Q: What is the target?

A: The antirestriction protein KlcA from Escherichia coli. All structures and binding effects here are predictions, so experiments might show something different.

Q: The binder is an antibody Fv, numbered sequentially along each chain.

Target: MNTQDQPVTASLVAEAQRLDFLPTYFGPRLMMRGEALVYAWLRRLCERYNGAYWHYYTLSDGGFYLAPDLAERLEIEVDGNGFRGELSADAAGIVATLFALGQLAAEIAGTDAADALIDRYHFLRGFAAGHPEAAAIYRAID

Starting Fv: VH: QVQLVQSGAEVKKPGASVKVSCKASGYTFTNHAIHWVRQAPGQGLEWMGYIFPYSGRTKYNEKFKGKATMTSDTSASTAYMELSSLRSDDTAVYYCARAQHFLSGFRYWGQGTTVTVSS VL: DIVMTQSPSTLSASVGDRVTITCKASQSISNYLAWYQQKPGKAPKLLISDASRLQSGVPSRFSGSGSGTEFTLTISSLQPDDFATYFCQQSYKFPFTFGQGTKLEIK

The two are predicted to dock like this:
Amino acid sequence: MNTQDQPVTASLVAEAQRLDFLPTYFGPRLMMRGEALVYAWLRRLCERYNGAYWHYYTLSDGGFYLAPDLAERLEIEVDGNGFRGELSADAAGIVATLFALGQLAAEIAGTDAADALIDRYHFLRGFAAGHPEAAAIYRAID
Amino acid sequence: QVQLVQSGAEVKKPGASVKVSCKASGYTFTNHAIHWVRQAPGQGLEWMGYIFPYSGRTKYNEKFKGKATMTSDTSASTAYMELSSLRSDDTAVYYCARAQHFLSGFRYWGQGTTVTVSS
Amino acid sequence: DIVMTQSPSTLSASVGDRVTITCKASQSISNYLAWYQQKPGKAPKLLISDASRLQSGVPSRFSGSGSGTEFTLTISSLQPDDFATYFCQQSYKFPFTFGQGTKLEIK
């Protein structure tokens, strides 16, 4: 029997399953704060961002991310590391989700829920390494 | 420009306590943890823990639970670390530091605060 | 706790030399590895993040490599400014831990 690692794949969450997404990945107690942090991070990173519909994505290894439904590339500026560059909306969503996960895990330090968010962070950061825009994503979060 | 500026050097006797401050500027204080790292004379670096100012929650290295207490004042953009029941082996330089993002290296460091404990 | 072991503890070298410092983790830390330079009386300075990402303002003669449990810092052509102590640090799992340091001395 051959053993072969399967690549991590992203799957768009269908409309019928959207209500379960945030409670599943952030947990029912943290889902409103988690969602708010993702949106706040994108607003902070992209001054021109003025709201959008957001897609939810599950990763085959247990990770997840959110991304705005925008066709245009977004100019991302990260305070403190000097990154300024354009990312697709998908890549910008990954960056915003990584920052939100890190912040939320720190906010609830010392809890089992924080450990779960750390696992989600590891999965998403691993997925980002294989993304077509990986170099820009990693510079943005660095 | 992100900056972390620490309080000045302290000389203390055994049994006393000391409170070191770390004033942050150039970023939104509540969005990032402040970590504390110690370096005994001629020794390496030791991670002590962090505080997340938004929630006030902490994660301590078990080695320093009961010795160190980390707090913050968000209105002053300042983190604090108090060391209690000082002993001579608490003599060290204490740094505050901030990572770029969660689970990353420390890009930003305070200048360090020397705490000397001598009888 | 994840133990970070550096080698060598002390390294003597001449200007122009290529030097390599090794850091081993007691378990896999993926690429969650940072390298620092520290000069006497100063705070550590971050050189490399994510095992291989050179920080802004750090000369290109510095490079990092590795993943999992074994990592290296390389200085391709040693300059006078590079004599310092170097530390590795893992940021994969709390508590964060540092290597014991490598003192790079002029020969």
């Amino acid at each position: 029997m051959n053993t072969q690692d399967q690549p991590v794949t992203a799957s768009l969450v269908a409309e019928a399953q959207r209500l379960d997404f945030l409670p599943t990945y952030f947990g029912p107690r943290l889902m409103m704060r988690g969602e708010a942090l993702v949106y706040a991070w994108l607003r902070r990173l992209c001054e021109r961002y003025n709201g959008a519909y957001w897609h939810y994505y599950t990763l085959s290894d247990g990770g997840f991310y959110l991304a705005p439904d925008l066709a245009e590339r977004l100019e991302i500026e990260v305070d403190g590391n000097g990154f300024r560059g354009e990312l697709s909306a998908d890549a910008a969503g990954i960056v915003a989700t990584l920052f939100a996960l890190g912040q939320l895990a720190a906010e609830i330090a010392g809890t089992d829920a924080a450990d779960a968010l750390i696992d989600r962070y590891h999965f998403l950061r691993g997925f980002a390494a294989g993304h077509p825009e990986a170099a820009a994503i990693y510079r943005a979060i660095d | 420009q992100v900056q972390l500026v620490q309080s000045g050097a302290e000389v203390k006797k055994p049994g006393a306590s000391v409170k070191v401050s770390c004033k942050a500027s150039g970023y939104t204080f509540t969005n990032h943890a402040i970590h504390w790292v110690r370096q005994a004379p001629g020794q390496g670096l030791e991670w002590m823990g962090y505080i997340f100012p938004y929630s006030g929650r902490t994660k301590y290295n078990e080695k320093f639970k009961g010795k160190a207490t980390m707090t913050s004042d968000t209105s002053a953009s300042t983190a604090y670390m108090e060391l209690s029941s000082l002993r001579s082996d608490d003599t060290a330089v204490y740094y505050c530091a901030r990572a770029q993002h969660f689970l990353s290296g420390f890009r930003y460091w305070g200048q360090g605060t020397t705490v000397t404990v001598s009888s | 706790d994840i133990v970070m072991t550096q080698s060598p503890s002390t390294l003597s070298a001449s200007v122009g030399d290529r030097v390599t410092i090794t850091c081993k983790a007691s378990q896999s830390i993926s690429n969650y590895l940072a390298w620092y330079q520290q000069k006497p009386g100063k705070a550590p300075k971050l050189l490399i993040s994510d095992a291989s990402r050179l920080q802004s303002g750090v000369p290109s003669r510095f490079s990092g490599s590795g993943s999992g449990t074994e990592f290296t810092l390389t200085i391709s052509s040693l300059q006078p400014d590079d004599f310092a102590t170097y530390f590795c640090q893992q940021s994969y799992k709390f508590p964060f831990t540092f290597g014991q340091g490598t003192k790079l001395e002029i020969k």

Where does it sit?

A: On a mostly helical surface. Heavy-chain loops cover the target from Phe99 to Ala109 and reach Ile118 and Tyr121, while the light chain meets target His122, Arg125 and Asp142.

Q: The first variant has serine in place of heavy-chain Gln100, which touches target Asn81 and Asp142, and arginine in place of heavy-chain His101, which touches target Phe99, Ile141 and Asp142 and hydrogen-bonds to Tyr121. Stronger or weaker?

A: Far weaker, as predicted, so the starting design remains the baseline. The variant cannot be placed reliably, leaving no contacts to explain why.

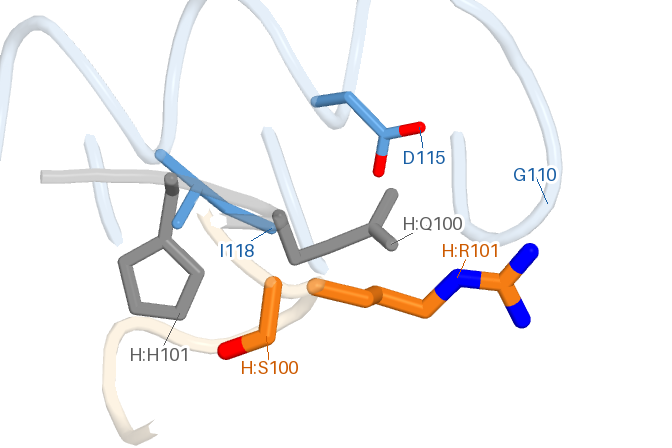
Heavy-chain Ser100 and Arg101 near target Gly110, Asp115 and Ile118, with the baseline overlaid on the variant's pose; old side chains are gray, new ones orange and target residues blue. Each close-up shows one of several predicted models, with close polar atoms joined by dashes; the text follows the consensus of the predictions, so the two can differ.

Q: What's the verdict on arginine in place of heavy-chain Phe52, which rests on target Gln103, Ala106 and Glu107, with phenylalanine in place of heavy-chain Gln100, beside target Asn81 and Asp142?

A: Unfavorable: much weaker predicted binding, with no dependable pose. Losing an aromatic face against the helix or crowding position 100 could be responsible.

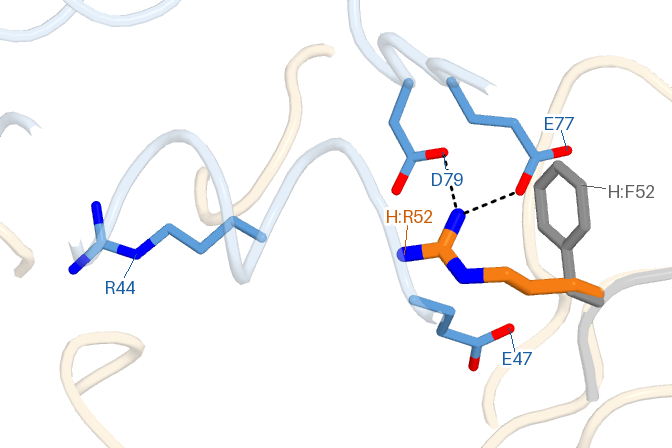
Heavy-chain Arg52 near target Arg44, Glu47, Glu77 and Asp79, with the baseline overlaid.

Q: Take asparagine in place of heavy-chain His101, by target Phe99, and tyrosine in place of heavy-chain Phe102, which covers target Gly102, Ala105, Ile118 and Tyr121. Would dropping this variant mean missing a better binder?

A: No, it is predicted to bind about the same. Both residues keep their hydrogen bonds to target Tyr121, and the tyrosine adds target Ala106. They seem to do their predecessors' jobs.

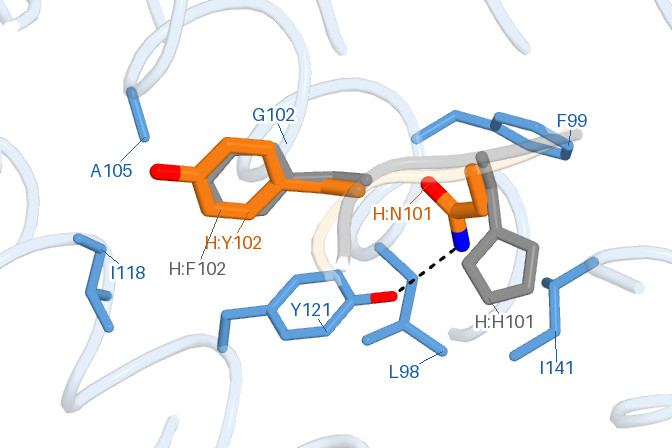
Heavy-chain Asn101 and Tyr102 among target Phe99, Gly102, Ile118 and Tyr121.

Q: Next is glutamine in place of heavy-chain Asn31, which grazes target Trp41, Arg44 and Gln103, and histidine in place of heavy-chain Phe52, on target Gln103, Ala106 and Glu107. Stronger or weaker?

A: Neither; modelled binding is equivalent. Gln31 hydrogen-bonds to target Arg44, while His52 loses target Gln103. A small gain and loss may cancel.

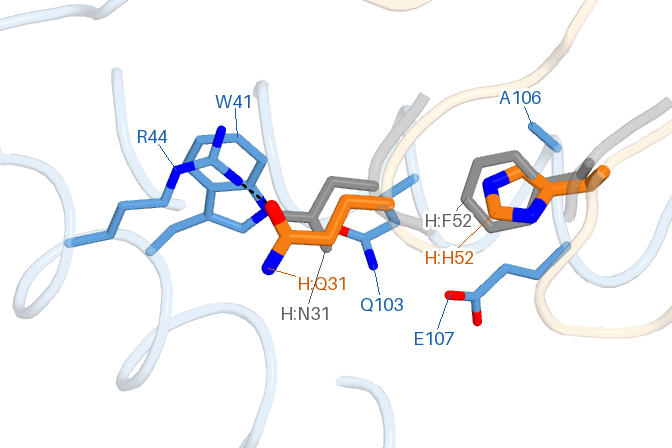
Heavy-chain Gln31 and His52 with target Arg44, Gln103, Ala106 and Glu107.

Q: What's the verdict on leucine in place of heavy-chain Arg57 and glutamine in place of heavy-chain Leu103? The arginine lies along target Glu107 to Ala109; Leu103 touches target Tyr121, and its backbone hydrogen-bonds to target Arg125.

A: Unfavorable: computed binding falls sharply. No trustworthy pose emerges, so a lost hydrophobic contact with Tyr121 is only a guess.

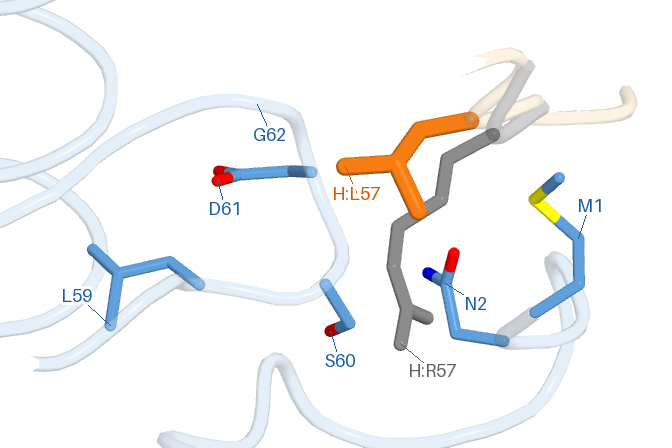
Heavy-chain Leu57 near target Met1, Leu59 and Asp61, with the baseline overlaid.

Q: Take phenylalanine in place of that same heavy-chain Arg57, and leucine in place of light-chain Arg53, which leans on target Tyr138. Would dropping this variant mean missing a better binder?

A: No, drop it; predicted binding declines. Phe57 keeps the arginine's partners, Leu53 shifts to target Arg139 and Asp142, and heavy-chain Tyr50 loses target Ala106. These contacts don't clearly explain the decline.

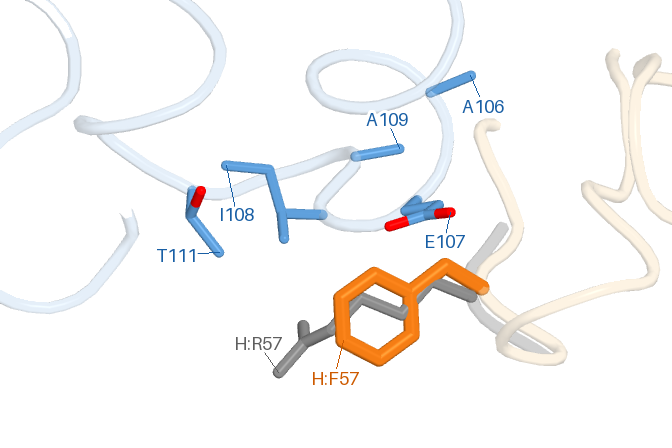
Heavy-chain Phe57 beside target Glu107, Ile108 and Ala109.

Q: Now glutamate in place of heavy-chain Asn31, just brushing target Arg44, and asparagine in place of heavy-chain His101, by target Phe99 and Tyr121. Stronger or weaker?

A: Stronger, by prediction, and both mutations enter the baseline. Glu31 forms a salt bridge with target Arg44 and touches Gln103; Asn101 keeps the hydrogen bond to target Tyr121. The new charge pair is the likelier cause, since Asn101 already appeared in a neutral variant, but neither mutation is tested alone.

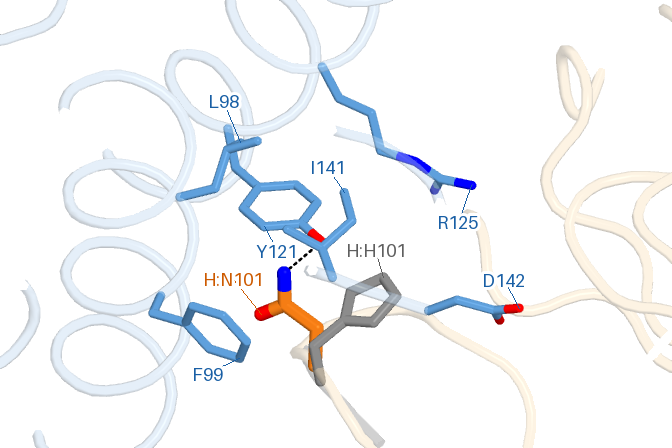
Heavy-chain Asn101 among target Leu98, Phe99, Tyr121 and Ile141.

Q: What's the verdict on aspartate in place of heavy-chain Glu31, the partner of target Arg44, with lysine in place of light-chain Gln55, which hydrogen-bonds to target Asp142?

A: Unfavorable: weaker expected binding. Asp31 keeps the salt bridge but loses target Gln103. Lys55 makes its own salt bridge with Asp142, which may not repay the cost of stripping water from a charged group.

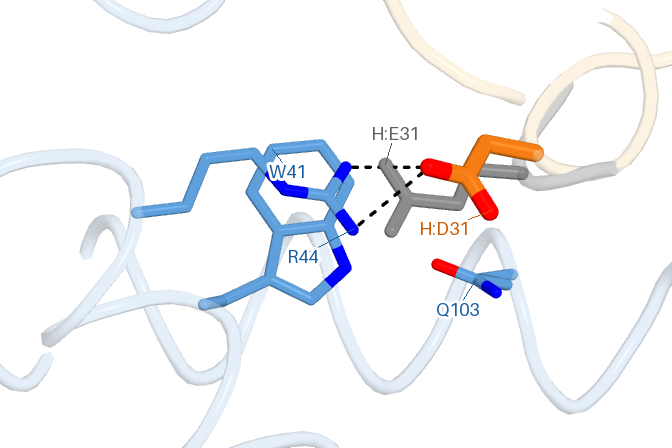
Heavy-chain Asp31 with target Trp41, Arg44 and Gln103.

Q: Take lysine in place of light-chain Asn31, which skims target Arg125 and Tyr138, and valine in place of light-chain Ser91, which has no lasting target contact. Would I miss a better binder by skipping it?

A: No, predicted binding is about the same, and the baseline stands. Neither new residue consistently reaches the target, which probably explains why.

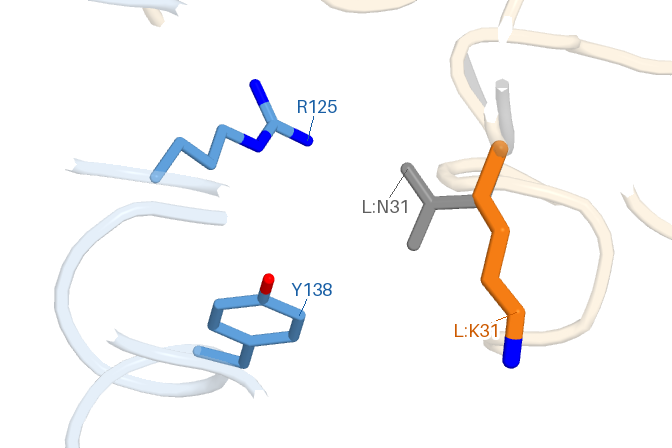
Light-chain Lys31 with target Arg125 and Tyr138.

Q: Next is phenylalanine in place of heavy-chain His32, which grazes target Trp41, and leucine in place of light-chain Arg53, on target Tyr138. Stronger or weaker?

A: Slightly stronger in the prediction, so both carry forward. Phe32 still only grazes Trp41. Leu53 lies against target Tyr138, Arg139 and Asp142, and the backbone of light-chain Leu54 hydrogen-bonds to Arg139, though heavy-chain Asn101 loses target Tyr121. Removing a positive charge near Arg139 may help. If so, the earlier decline with Leu53 would reflect its companion, heavy-chain Phe57.

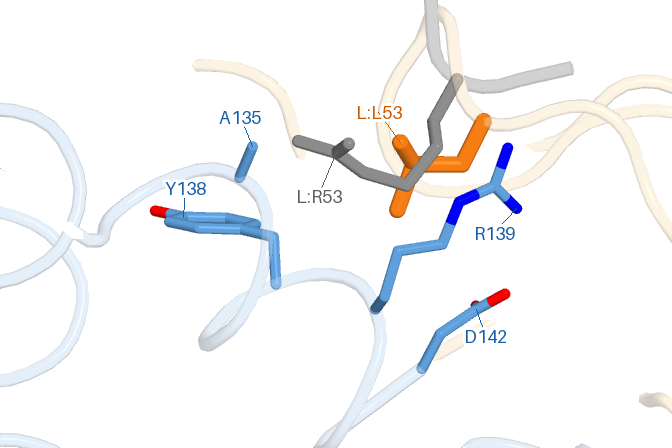
Light-chain Leu53 with target Tyr138, Arg139 and Asp142.

Q: What's the verdict on tyrosine in place of heavy-chain Gln100, which touches target Gly80, Asn81 and Asp142, with aspartate in place of heavy-chain Arg107, which touches Asn81 and forms a salt bridge with Asp142?

A: Unfavorable: weaker modelled binding. Tyr100 hydrogen-bonds to target Asp142, but Asp107 hardly reaches target Gly80 and the salt bridge is gone. Reversing a charge near an acidic residue plausibly outweighs the new bond.

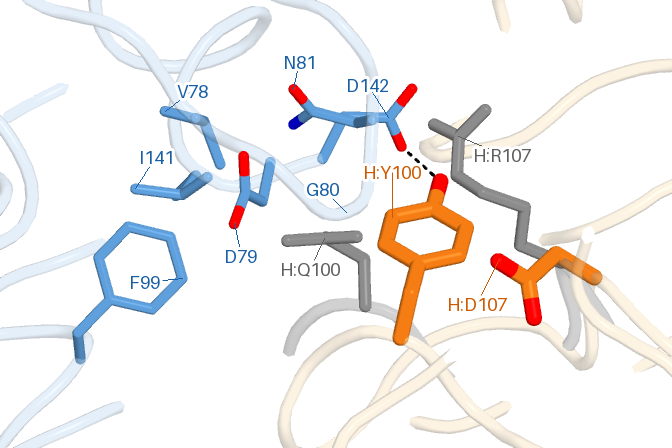
Heavy-chain Tyr100 and Asp107 with target Gly80, Asn81 and Asp142.

Q: Take aspartate in place of heavy-chain Glu31, paired with target Arg44, and lysine in place of heavy-chain Phe102, on target Gly102, Ala105, Ala106 and Ile118. Would dropping it cost me a better binder?

A: No, drop it; predicted binding declines steeply, and the pose is uncertain. A charged lysine probably suits that nonpolar patch poorly.

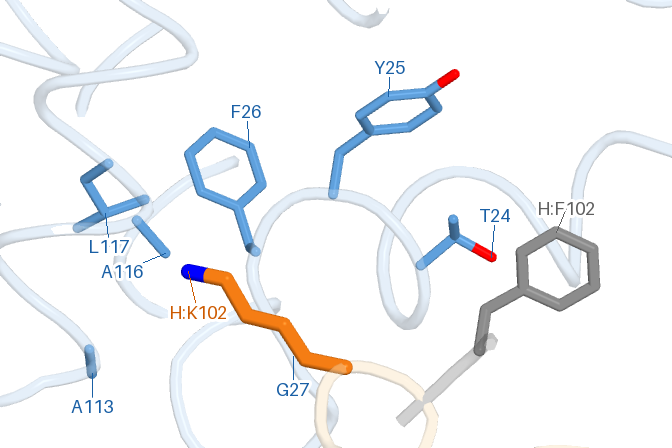
Heavy-chain Lys102 near target Tyr25, Phe26 and Leu117, with the baseline overlaid.

Q: And from those same contacts, aspartate in place of heavy-chain Glu31 with tyrosine in place of heavy-chain Phe102: stronger or weaker?

A: Neither; it is expected to bind equivalently, so the baseline stays. Asp31 pairs with target Arg44 and hydrogen-bonds to Gln103, while Tyr102 covers the nonpolar patch. Aspartate looks tolerable, which points toward the lysines in the other two Asp31 variants.

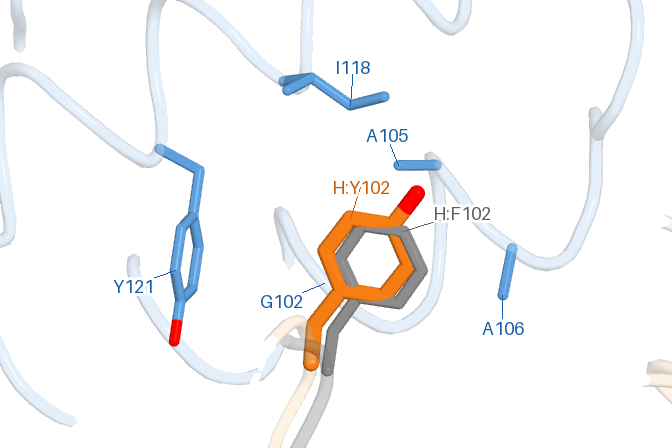
Heavy-chain Tyr102 with target Gly102, Ala105, Ile118 and Tyr121.

Q: What's the verdict on asparagine in place of heavy-chain Leu103, against target Tyr121 and Arg125, with arginine in place of light-chain Ser49, a framework residue hydrogen-bonded to target Asp142?

A: Unfavorable: far weaker computed binding, with no credible placement. Arginine may be too bulky there. This is also the second severe loss involving a polar residue at heavy-chain 103, though each comes with another mutation.

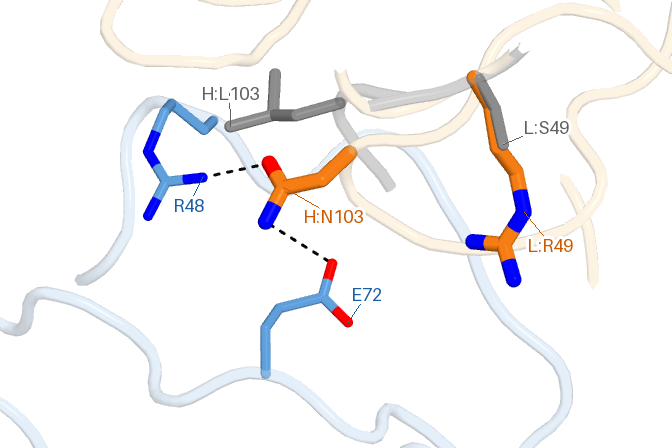
Heavy-chain Asn103 and light-chain Arg49 with target Arg48 and Glu72, the baseline overlaid.

Q: Take isoleucine in place of heavy-chain Phe102, on the patch around target Ala105, and valine in place of light-chain Ser91, which makes no regular contact. Would dropping this variant mean missing a better binder?

A: Yes, keep it; it is predicted to bind better and becomes the baseline. Ile102 retains target Gly102, Ala105, Ala106 and Ile118 but loses a backbone hydrogen bond to Tyr121, while heavy-chain Asn101 gains one to the backbone of target Leu98. A smaller hydrophobic side chain may let the loop settle differently. Val91 still has no stable target contact, though an indirect contribution is possible.

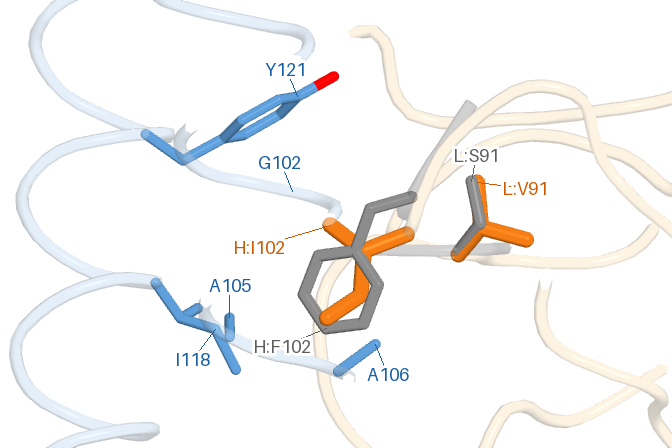
Heavy-chain Ile102 and light-chain Val91 with target Gly102, Ala105, Ala106 and Ile118.

Q: Which design comes out best overall?

A: That one, with predicted binding far better than the start. It carries heavy-chain Glu31, Phe32, Asn101 and Ile102, and light-chain Leu53 and Val91.

Final Fv: VH: QVQLVQSGAEVKKPGASVKVSCKASGYTFTEFAIHWVRQAPGQGLEWMGYIFPYSGRTKYNEKFKGKATMTSDTSASTAYMELSSLRSDDTAVYYCARAQNILSGFRYWGQGTTVTVSS VL: DIVMTQSPSTLSASVGDRVTITCKASQSISNYLAWYQQKPGKAPKLLISDASLLQSGVPSRFSGSGSGTEFTLTISSLQPDDFATYFCQQVYKFPFTFGQGTKLEIK

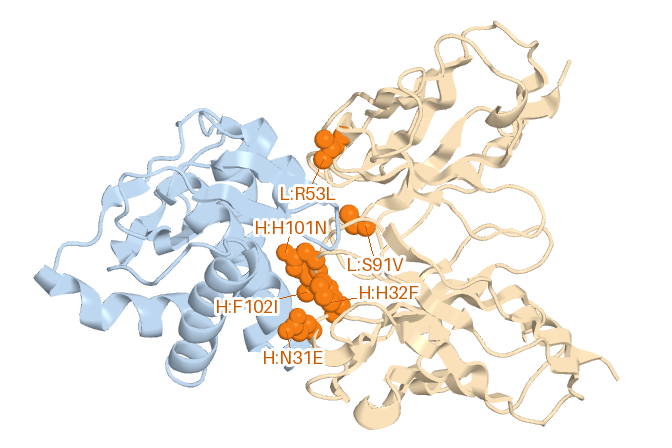
The whole final complex, with the target pale blue, the binder pale orange and side chains that differ from the start as orange spheres.

Q: So what does this target want from a binder?

A: The predictions favor a hydrophobic center: isoleucine at heavy-chain 102 against target Gly102, Ala105, Ala106 and Ile118, with aromatic rings tolerated, and leucine at heavy-chain 103 against target Tyr121. Beside them, heavy-chain Gln100 and Asn101 supply neutral polar side chains, and heavy-chain Tyr50 and Phe52 lie on the helix.

Around that center they favor matched charges: an acid at heavy-chain 31 for target Arg44, light-chain Asp50 for target Arg125, and heavy-chain Arg107 for target Asp142. That aspartate also takes hydrogen bonds from light-chain Ser49 and Gln55, while uncharged light-chain Leu53 sits by target Arg139.

They disfavor variants with positive charges at heavy-chain 52, 101 or 102 or light-chain 49 or 55, polar residues at heavy-chain 103, or replacements for heavy-chain Arg57, Gln100 or Arg107. Because the mutations all come in pairs, each single-position preference remains an inference.